A tyrosine on one of the target's helices sits in the middle of this site, with a tryptophan, a phenylalanine and several polar loops around it. The target is the putative siderophore transport system ATP-binding protein YusV from Planctomycetia, and the binder is a 67-residue minibinder. Every structure and binding verdict here comes from computation, with no experiment behind it.

Target sequence: MIQLKSKSLSLRYDGDEVVRQLSLELPANQITTLIGPNGSGKSTLLKGLARLMKPTHGAAYLDGQEIHKMNTREVARRVSILTQQVDAPDGLVVRELLAYGRFPHANWLGYSSQKDLQAIDRALDIAGIAHLADRPLGELSGGQRQLAWISMTLAQDAEIMLLDEPTTFLDLAHQLEVLNVLQRLQQEHQRTIVLVLHDINQAARFSHYMVALREGEIAWQGSPAEVMTTEMLSQVFGVEAEVSNDATTHAPYCVPIRPVSRQSKSDDGDRESSHGNRSGAGGN

Starting binder: MAKEFIQKLLDRTDKIKDASPENKQNLYDFFEYGEFQLIKKGIEEKKKLEKWIEFFKYIAYLLFGYF

This is the structural model for those sequences.
């Protein structure tokens, strides 16, 4: 079984360490969701695991090999990643986009094998967009376009799929359509899937394992039931929330109520004008 | 011209100078494939070429981790 993990992984942009000596083993053949506030290190961790970002300390490992030291074509046959897309060139057709996903498997000489054609057709079928295969991406809705990009990673036929915010700019119906495709992919094709999601209720509903990041470190991890708690929501997201189980899905579900009081974050020293000027009643 | 813009992309690949010979070859093979596709499509207009180059950079980033 293919395994992707990190050991004491540190990732940095200029100046600031964004992921701090993070060790994580991703459950095989499951959907894992990375959650946390902006700046917690979610997308950076995903990119480090996918060798898109070189660690300053530690390493990510694919079946015990340091992923950054491996042949990149060999890695691309086993690990796919989708990040924030660029605008597609005019006239790029969906089937052509998927053909680029086959590049790690194809001979260079510019022709597609029967295996490549079959992989492309399977990816279109899994994503439910085979009827759009010959359409330019520019003619697609935002949701259809996102499914086309996901289909490119499906055509890559990698055992591990890492997707960075694949639903963030879609309306609700398209968000669910994308998540349903990923869920079927895991269930029917035995893929390991790692998602960065902002909607924590969707994360709890669609994933088997959740990792809540805070300040570049793992704060909570485990099943949705173990992670989706009022304590996690308070400490990681800074919100007071109610948590219950949805009667239909049995997944935990939160209802955010209000931000956590600033007293837990601040020293309340800003009534210093009162601390020096007014010897008021004792609560400073 | 397609060749002109592909050469410009290759000139900007100095961030791959520390890559292994195998990993450099993977990128060269991909960019050569991209150039062939642009020639096959007859894409010569500067505005269109720039968009295709950004697309190829993004695909290389996803597949090979460079750029």
């Amino acid at each position: 079984m293919i395994q992707l993990k990190s050991k004491s992984l540190s990732l940095r942009y200029d100046g600031d360490e964004v992921v701090r000596q993070l060790s994580l083993e991703l459950p095989a053949n499951q959907i894992t969701t990375l959650i946390g506030p902006n700046g917690s290190g979610k997308s950076t961790l995903l990119k480090g695991l996918a060798r898109l970002m070189k660690p300053t300390h530690g390493a990510a490992y694919l079946d015990g090999q340091e992923i950054h030291k491996m042949n990149t074509r060999e890695v691309a046959r086993r690990v796919s990643i989708l990040t924030q897309q660029v605008d597609a060139p005019d006239g790029l057709v969906v089937r052509e986009l998927l053909a680029y996903g086959r590049f790690p498997h194809a001979n260079w000489l510019g022709y597609s094998s029967q295996k490549d054609l079959q992989a492309i057709d399977r990816a279109l079928d899994i994503a439910g967009i085979a009827h759009l295969a010959d359409r330019p991406l520019g003619e697609l809705s935002g949701g259809q376009r996102q499914l086309a990009w996901i289909s490119m990673t499906l055509a890559q036929d990698a055992e591990i799929m890492l997707l960075d915010e694949p639903t963030t700019f879609l309306d609700l119906a398209h968000q669910l359509e994308v998540l349903n495709v990923l869920q079927r992919l895991q269930q029917e094709h035995q893929r390991t899937i790692v998602l960065v999601l902002h909607d924590i209720n969707q994360a709890a509903r669609f994933s088997h394992y959740m990792v809540a990041l805070r300040e570049g470190e793992i704060a909570w991890q485990g099943s949705p039931a173990e992670v989706m708690t009022t304590e996690m929501l308070s400490q990681v997201f800074g919100v007071e929330a109610e948590v219950s189980n949805d009667a239909t899905t049995h997944a935990p579900y939160c209802v955010p109520i209000r931000p956590v009081s600033r007293q837990s974050k601040s020293d309340d020293g800003d009534r210093e004008s009162s601390h020096g000027n007014r010897s008021g009643a004792g609560g400073n | 011209m397609a060749k002109e813009f592909i050469q410009k992309l290759l000139d900007r690949t100095d961030k791959i100078k520390d890559a292994s010979p195998e990993n450099k070859q993977n990128l060269y093979d991909f960019f050569e494939y991209g150039e062939f596709q642009l020639i096959k499509k007859g894409i010569e207009e500067k505005k269109k070429l720039e968009k295709w180059i950004e697309f190829f950079k993004y695909i290389a980033y996803l597949l090979f981790g460079y750029f």

The binder's third helix lays Phe55, Ile59 and their neighbours across the target's Tyr100, Trp149 and Pro89. Its second helix adds aromatic packing and hydrogen bonds. Each mutant is built on, and compared with, the best design so far, which I'll call the working design. Replacements always refer to the binder.

Y61R is predicted to improve affinity. The binder's Tyr61, in the third helix, only packs against the target's Leu52. Arginine keeps that contact and hydrogen-bonds to the Leu52 backbone, while the binder's Asp18 gains a salt bridge to the target's Lys54. A long, flexible donor plausibly suits this loop. This becomes the working design.

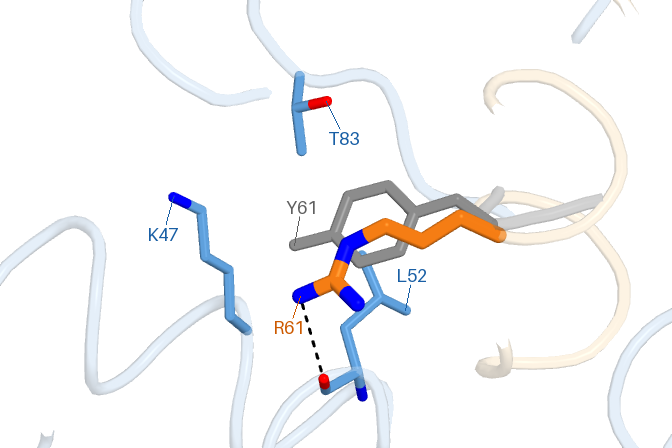
Y61R beside the target's Lys47, Leu52 and Thr83, with the old side chain gray, the new one orange and target residues blue. Each close-up shows one of several predicted models, with close polar atoms joined by dashes; the description keeps to bonds found in a majority of the models.

K51F disfavors complex formation in the calculations. Lys51, early in the third helix, rests against the target's Asp87 and Pro89, whereas phenylalanine only grazes Pro89. The ring apparently finds little to bury itself against, so lysine stays.

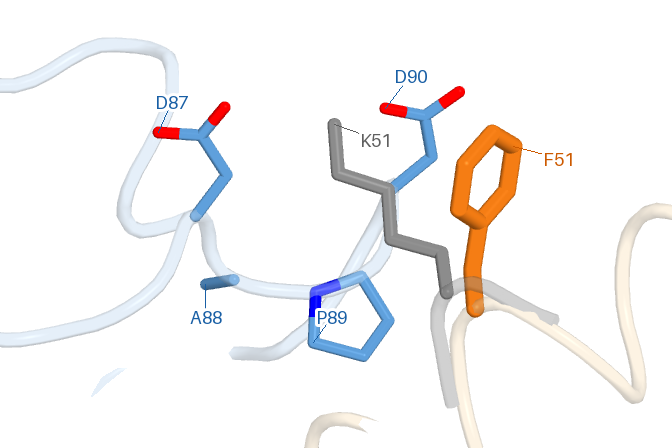
K51F near the target's Asp87, Ala88, Pro89 and Asp90.

N26E+L63I is expected to weaken binding. In the second helix, Asn26 hydrogen-bonds to the target's Asn71 and Thr72. Glutamate trades those bonds for a salt bridge with the target's Arg73, and the binder's Asn23 also loses some contacts. Ile63 keeps leucine's contacts with the target's Arg51 and Pro104. I suspect the disturbed hydrogen bonds, but neither replacement is tested alone.

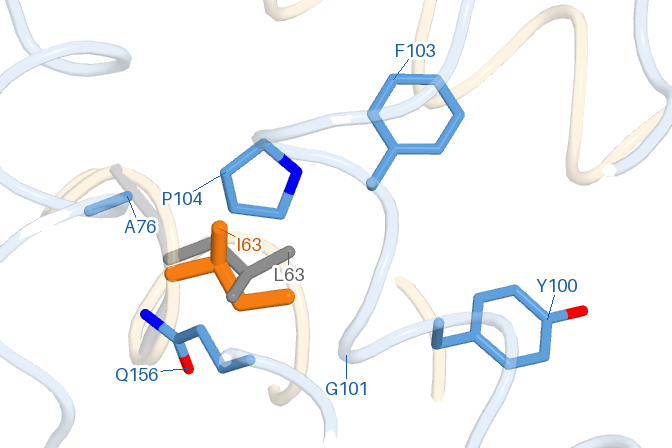
L63I with the target's Ala76, Tyr100, Phe103, Pro104 and Gln156.

Under F55L+R61V, modelled binding is far worse. Phe55 spans the target's Pro89, Leu92, Leu97, Tyr100 and Trp149, and the smaller leucine no longer reaches Leu97 or Tyr100. Val61 loses the hydrogen bond to the target's Leu52 and hardly meets that residue. An underfilled pocket and a looser edge could both contribute.

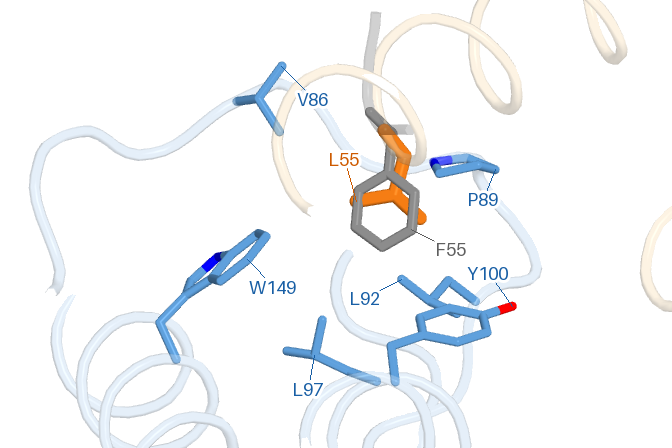
F55L among the target's Val86, Pro89, Leu92, Leu97, Tyr100 and Trp149.

Predicted binding improves after K51E+Y58L. Glu51 keeps contact with the target's Pro89 but leaves Asp87. Further along the third helix, Leu58 retains packing on the target's Val86 and Trp149 while giving up tyrosine's hydrogen bond to the Thr83 backbone and its contacts with Gln84 and Gln85. The binder's Phe55 now also reaches the target's Ala88, although Arg61 loses its hydrogen bond. The helix may simply seat better, but the credit can't be split. Both replacements join Y61R in the working design.

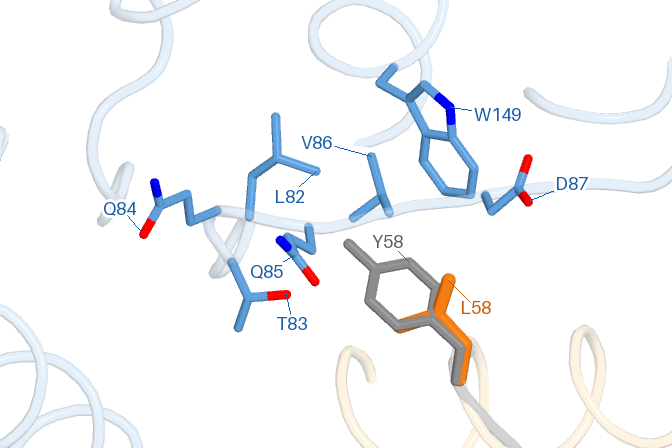
Y58L with the target's Leu82 through Asp87 and Trp149.

D29N+E32Q brings a decline in computed affinity. Asp29, in the second helix, packs on the target's Phe103, while asparagine only brushes Phe103 and Trp108. Position 32 makes no lasting contact either way. The cost could lie in the poorer packing or in removing two negative charges.

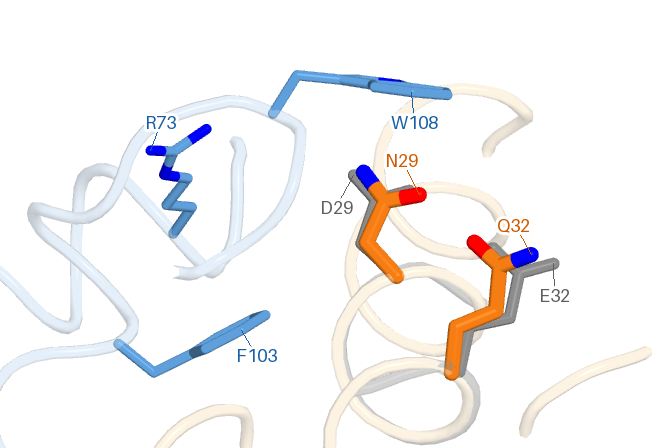
D29N+E32Q with the target's Arg73, Phe103 and Trp108.

E51L, the calculations say, disfavors the complex. Glutamate packs on the target's Pro89, but leucine scarcely reaches it. Together with the phenylalanine result, this suggests an exposed position better served by a long, charged side chain.

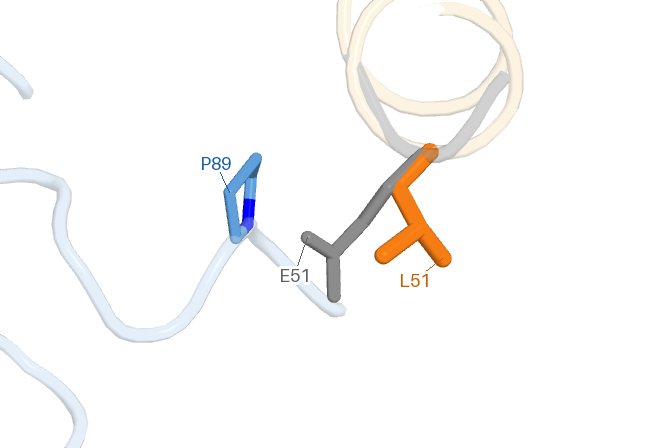
E51L next to the target's Pro89.

F64M weakens predicted binding. Phe64, at the end of the third helix, touches the target's Thr72, Arg73 and Phe103, and methionine loses Arg73. Elsewhere, the salt bridge from the binder's Asp18 disappears and its Arg61 comes close to the target's like-charged Lys47. Those wider shifts may matter more than the local one.

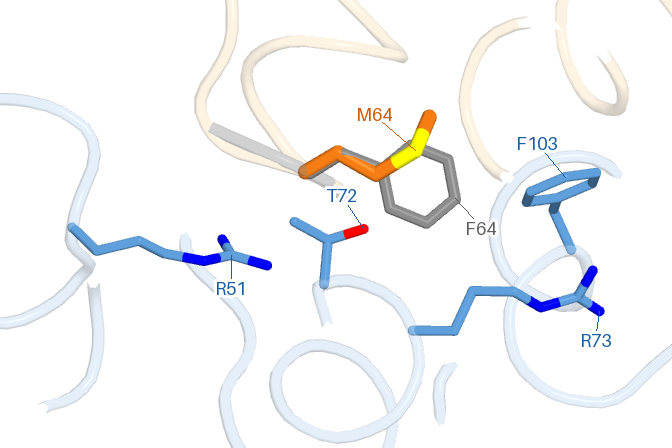
F64M with the target's Arg51, Thr72, Arg73 and Phe103.

With Q37D+K41Y, binding is expected to be much worse. Both sit in the second helix. Asp37 hydrogen-bonds to the target's Tyr100, which glutamine only skimmed, but Tyr41 reduces lysine's salt bridge with the target's Glu96 to a hydrogen bond. Removing a positive charge and adding a negative one near Glu96 is a likely problem, and the Asp18 salt bridge goes too.

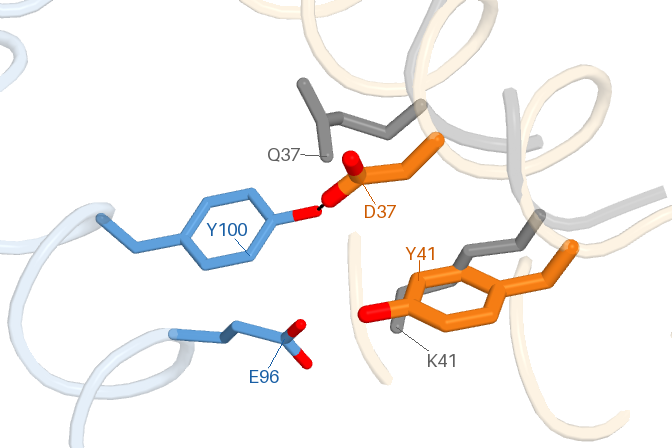
Q37D+K41Y with the target's Glu96 and Tyr100.

Modelled binding remains comparable after R61F+F64Y. Phe61 packs on the target's Leu52, as arginine does, and Tyr64 keeps phenylalanine's contacts while adding the target's Ala76. Arginine is thus not indispensable in this combination, though the two effects could cancel. The working design is unchanged.

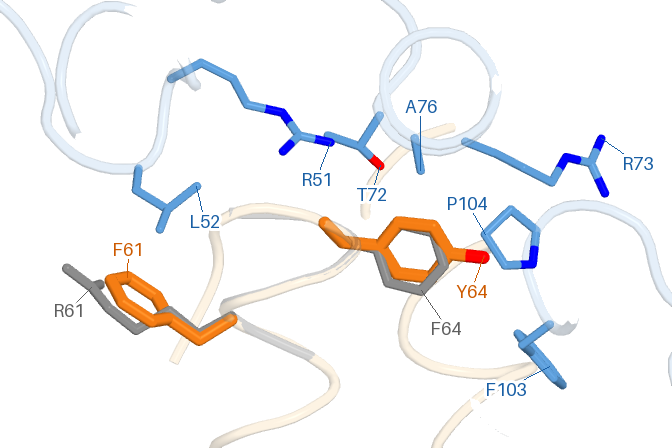
R61F+F64Y with the target's Arg51, Leu52, Thr72, Arg73, Ala76 and Phe103.

E22Y causes a large drop in predicted affinity. Both side chains, near the start of the second helix, make only glancing contact with the target's Asn71, so local contacts don't explain it. The damage may be indirect: the binder's Asn23 loses a hydrogen bond to the target's Thr72, and Asp18 loses its salt bridge.

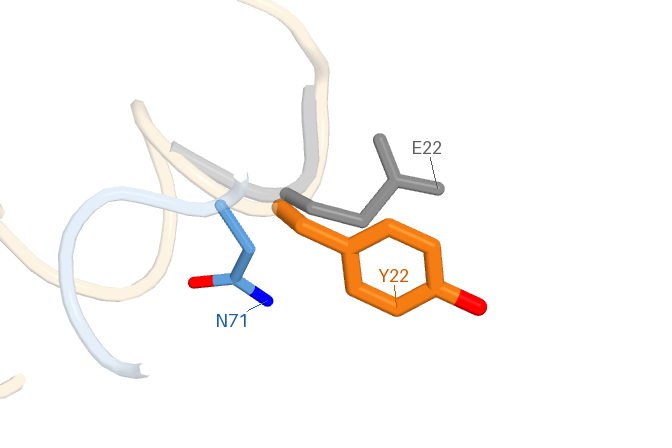
E22Y beside the target's Asn71.

F55R strongly disfavors the computed complex. No reliable pose emerges, so there are no new contacts to read. Phe55 occupies the hydrophobic pocket by the target's Leu97, Tyr100 and Trp149, where burying a charge would presumably be costly.

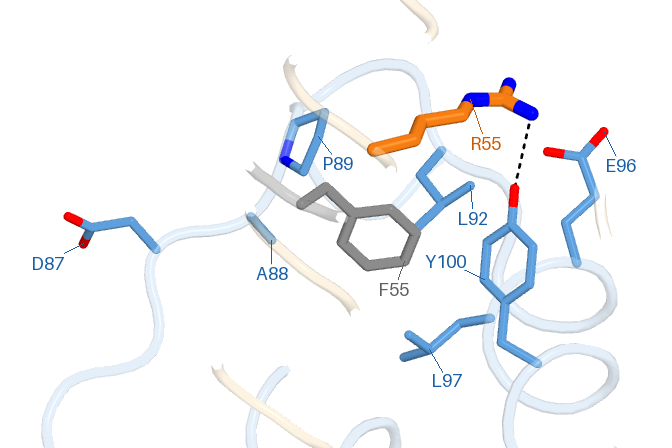
F55R with the target's Asp87, Pro89, Leu92, Glu96, Leu97 and Tyr100.

N23D+R61Y is predicted to weaken binding sharply. Asn23 hydrogen-bonds to the backbone of the target's Met70 and Thr72 and to the Thr72 side chain. Aspartate, lacking the amide donor, just brushes Thr72, and the binder's Asn26 loses its hydrogen bonds as well. Tyr61 still packs on the target's Leu52. The collapsed network is the likelier cause, although this mutant also undoes an earlier gain.

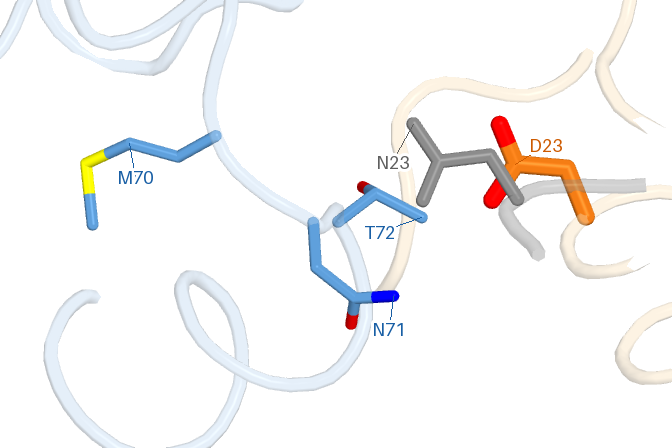
N23D with the target's Met70, Asn71 and Thr72.

Under F36N+I59L, expected binding is essentially unaffected. Asn36 gives up phenylalanine's contact with the target's Gly110, while Leu59 packs on the target's Tyr100, Trp149 and Met152 just as isoleucine does. The peripheral ring seems dispensable and the central swap conservative. Neither is carried forward.

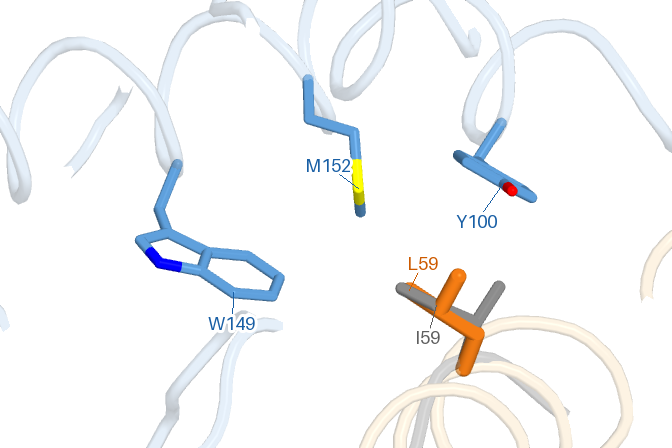
I59L with the target's Tyr100, Trp149 and Met152.

Predicted binding stays about level after F64S. Serine keeps only the contact with the target's Thr72, and the binder's Glu22 gains a hydrogen bond to the target's Asn71. Since serine is tolerated, lost bulk alone can't explain the methionine result. Phe64 stays.

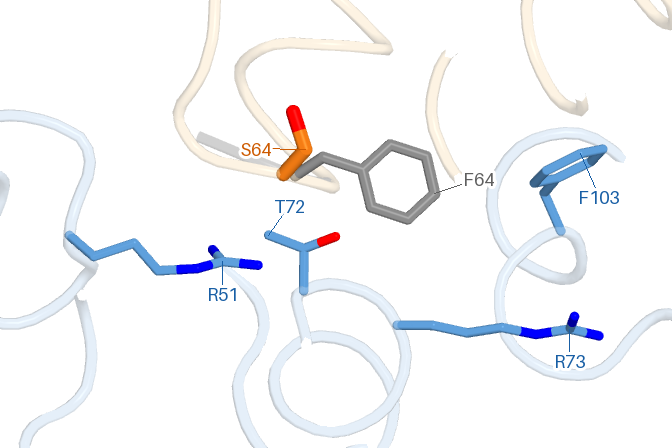
F64S with the target's Arg51, Thr72, Arg73 and Phe103.

E45D+L58F shows no real departure from the working design in computed affinity. Position 45 lies in a loop and makes no steady contact with either side chain. Phe58 adds the target's Gln84 and Gln85 to leucine's contacts, and the binder's Asp29 pairs with the target's Arg73, but Phe55 loses the target's Ala88. Gains and losses may balance, and the mutant is set aside.

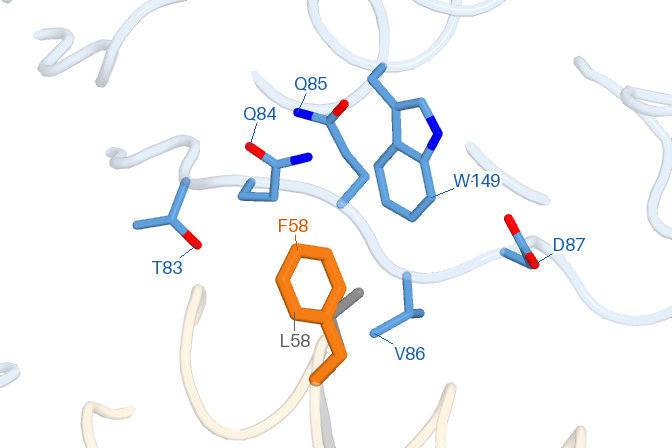
L58F with the target's Thr83 through Asp87 and Trp149.

D29M is calculated to disfavor binding. Methionine packs on the target's Trp108 in place of aspartate's contact with Phe103. Both neutral residues tried here appear in weaker mutants, so the charge, near the target's Arg73, may matter alongside the packing.

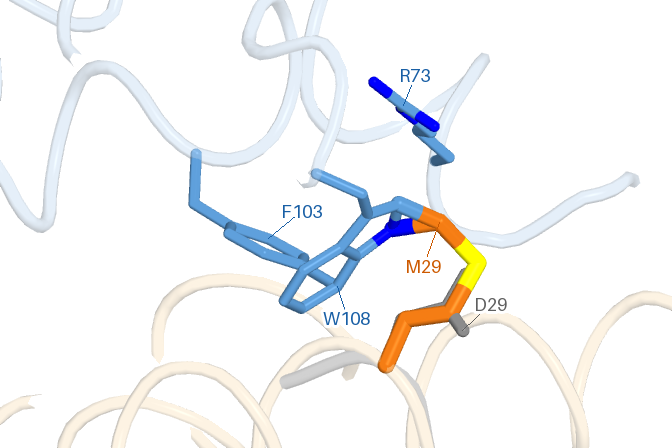
D29M with the target's Arg73, Phe103 and Trp108.

The best design overall is therefore K51E+Y58L+Y61R. It is predicted to bind far better than the start, and its interface is modelled with confidence.

Final binder: MAKEFIQKLLDRTDKIKDASPENKQNLYDFFEYGEFQLIKKGIEEKKKLEEWIEFFKLIARLLFGYF

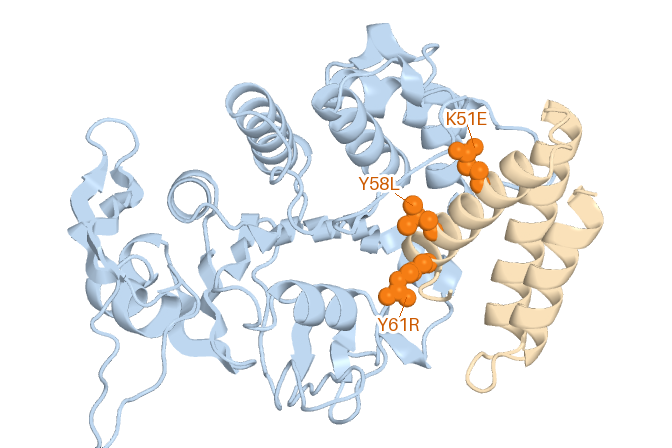
The whole final complex, with the target pale blue, the binder pale orange and side chains that differ from the start as orange spheres.

For this target, the predictions favor a hydrophobic center: phenylalanine at binder position 55, isoleucine or leucine at 59, and leucine or phenylalanine at 58, covering the target's Leu97, Tyr100, Trp149 and Val86. The binder's Phe30, Tyr33, Trp52 and Phe56 surround that center, though none was varied.

Around the rim, they favor asparagines at binder positions 23 and 26 for the target's Met70 to Thr72 stretch, and Lys41 opposite the target's Glu96, although the evidence comes from paired replacements. They also favor acidic residues at 22 and 29, a charged residue at 51 and arginine over tyrosine at 61. Positions 36 and 64 look more forgiving, methionine at 64 aside. The things to avoid are charge at 55, probably a smaller side chain there too, and hydrophobic replacements at 22, 29 or 51.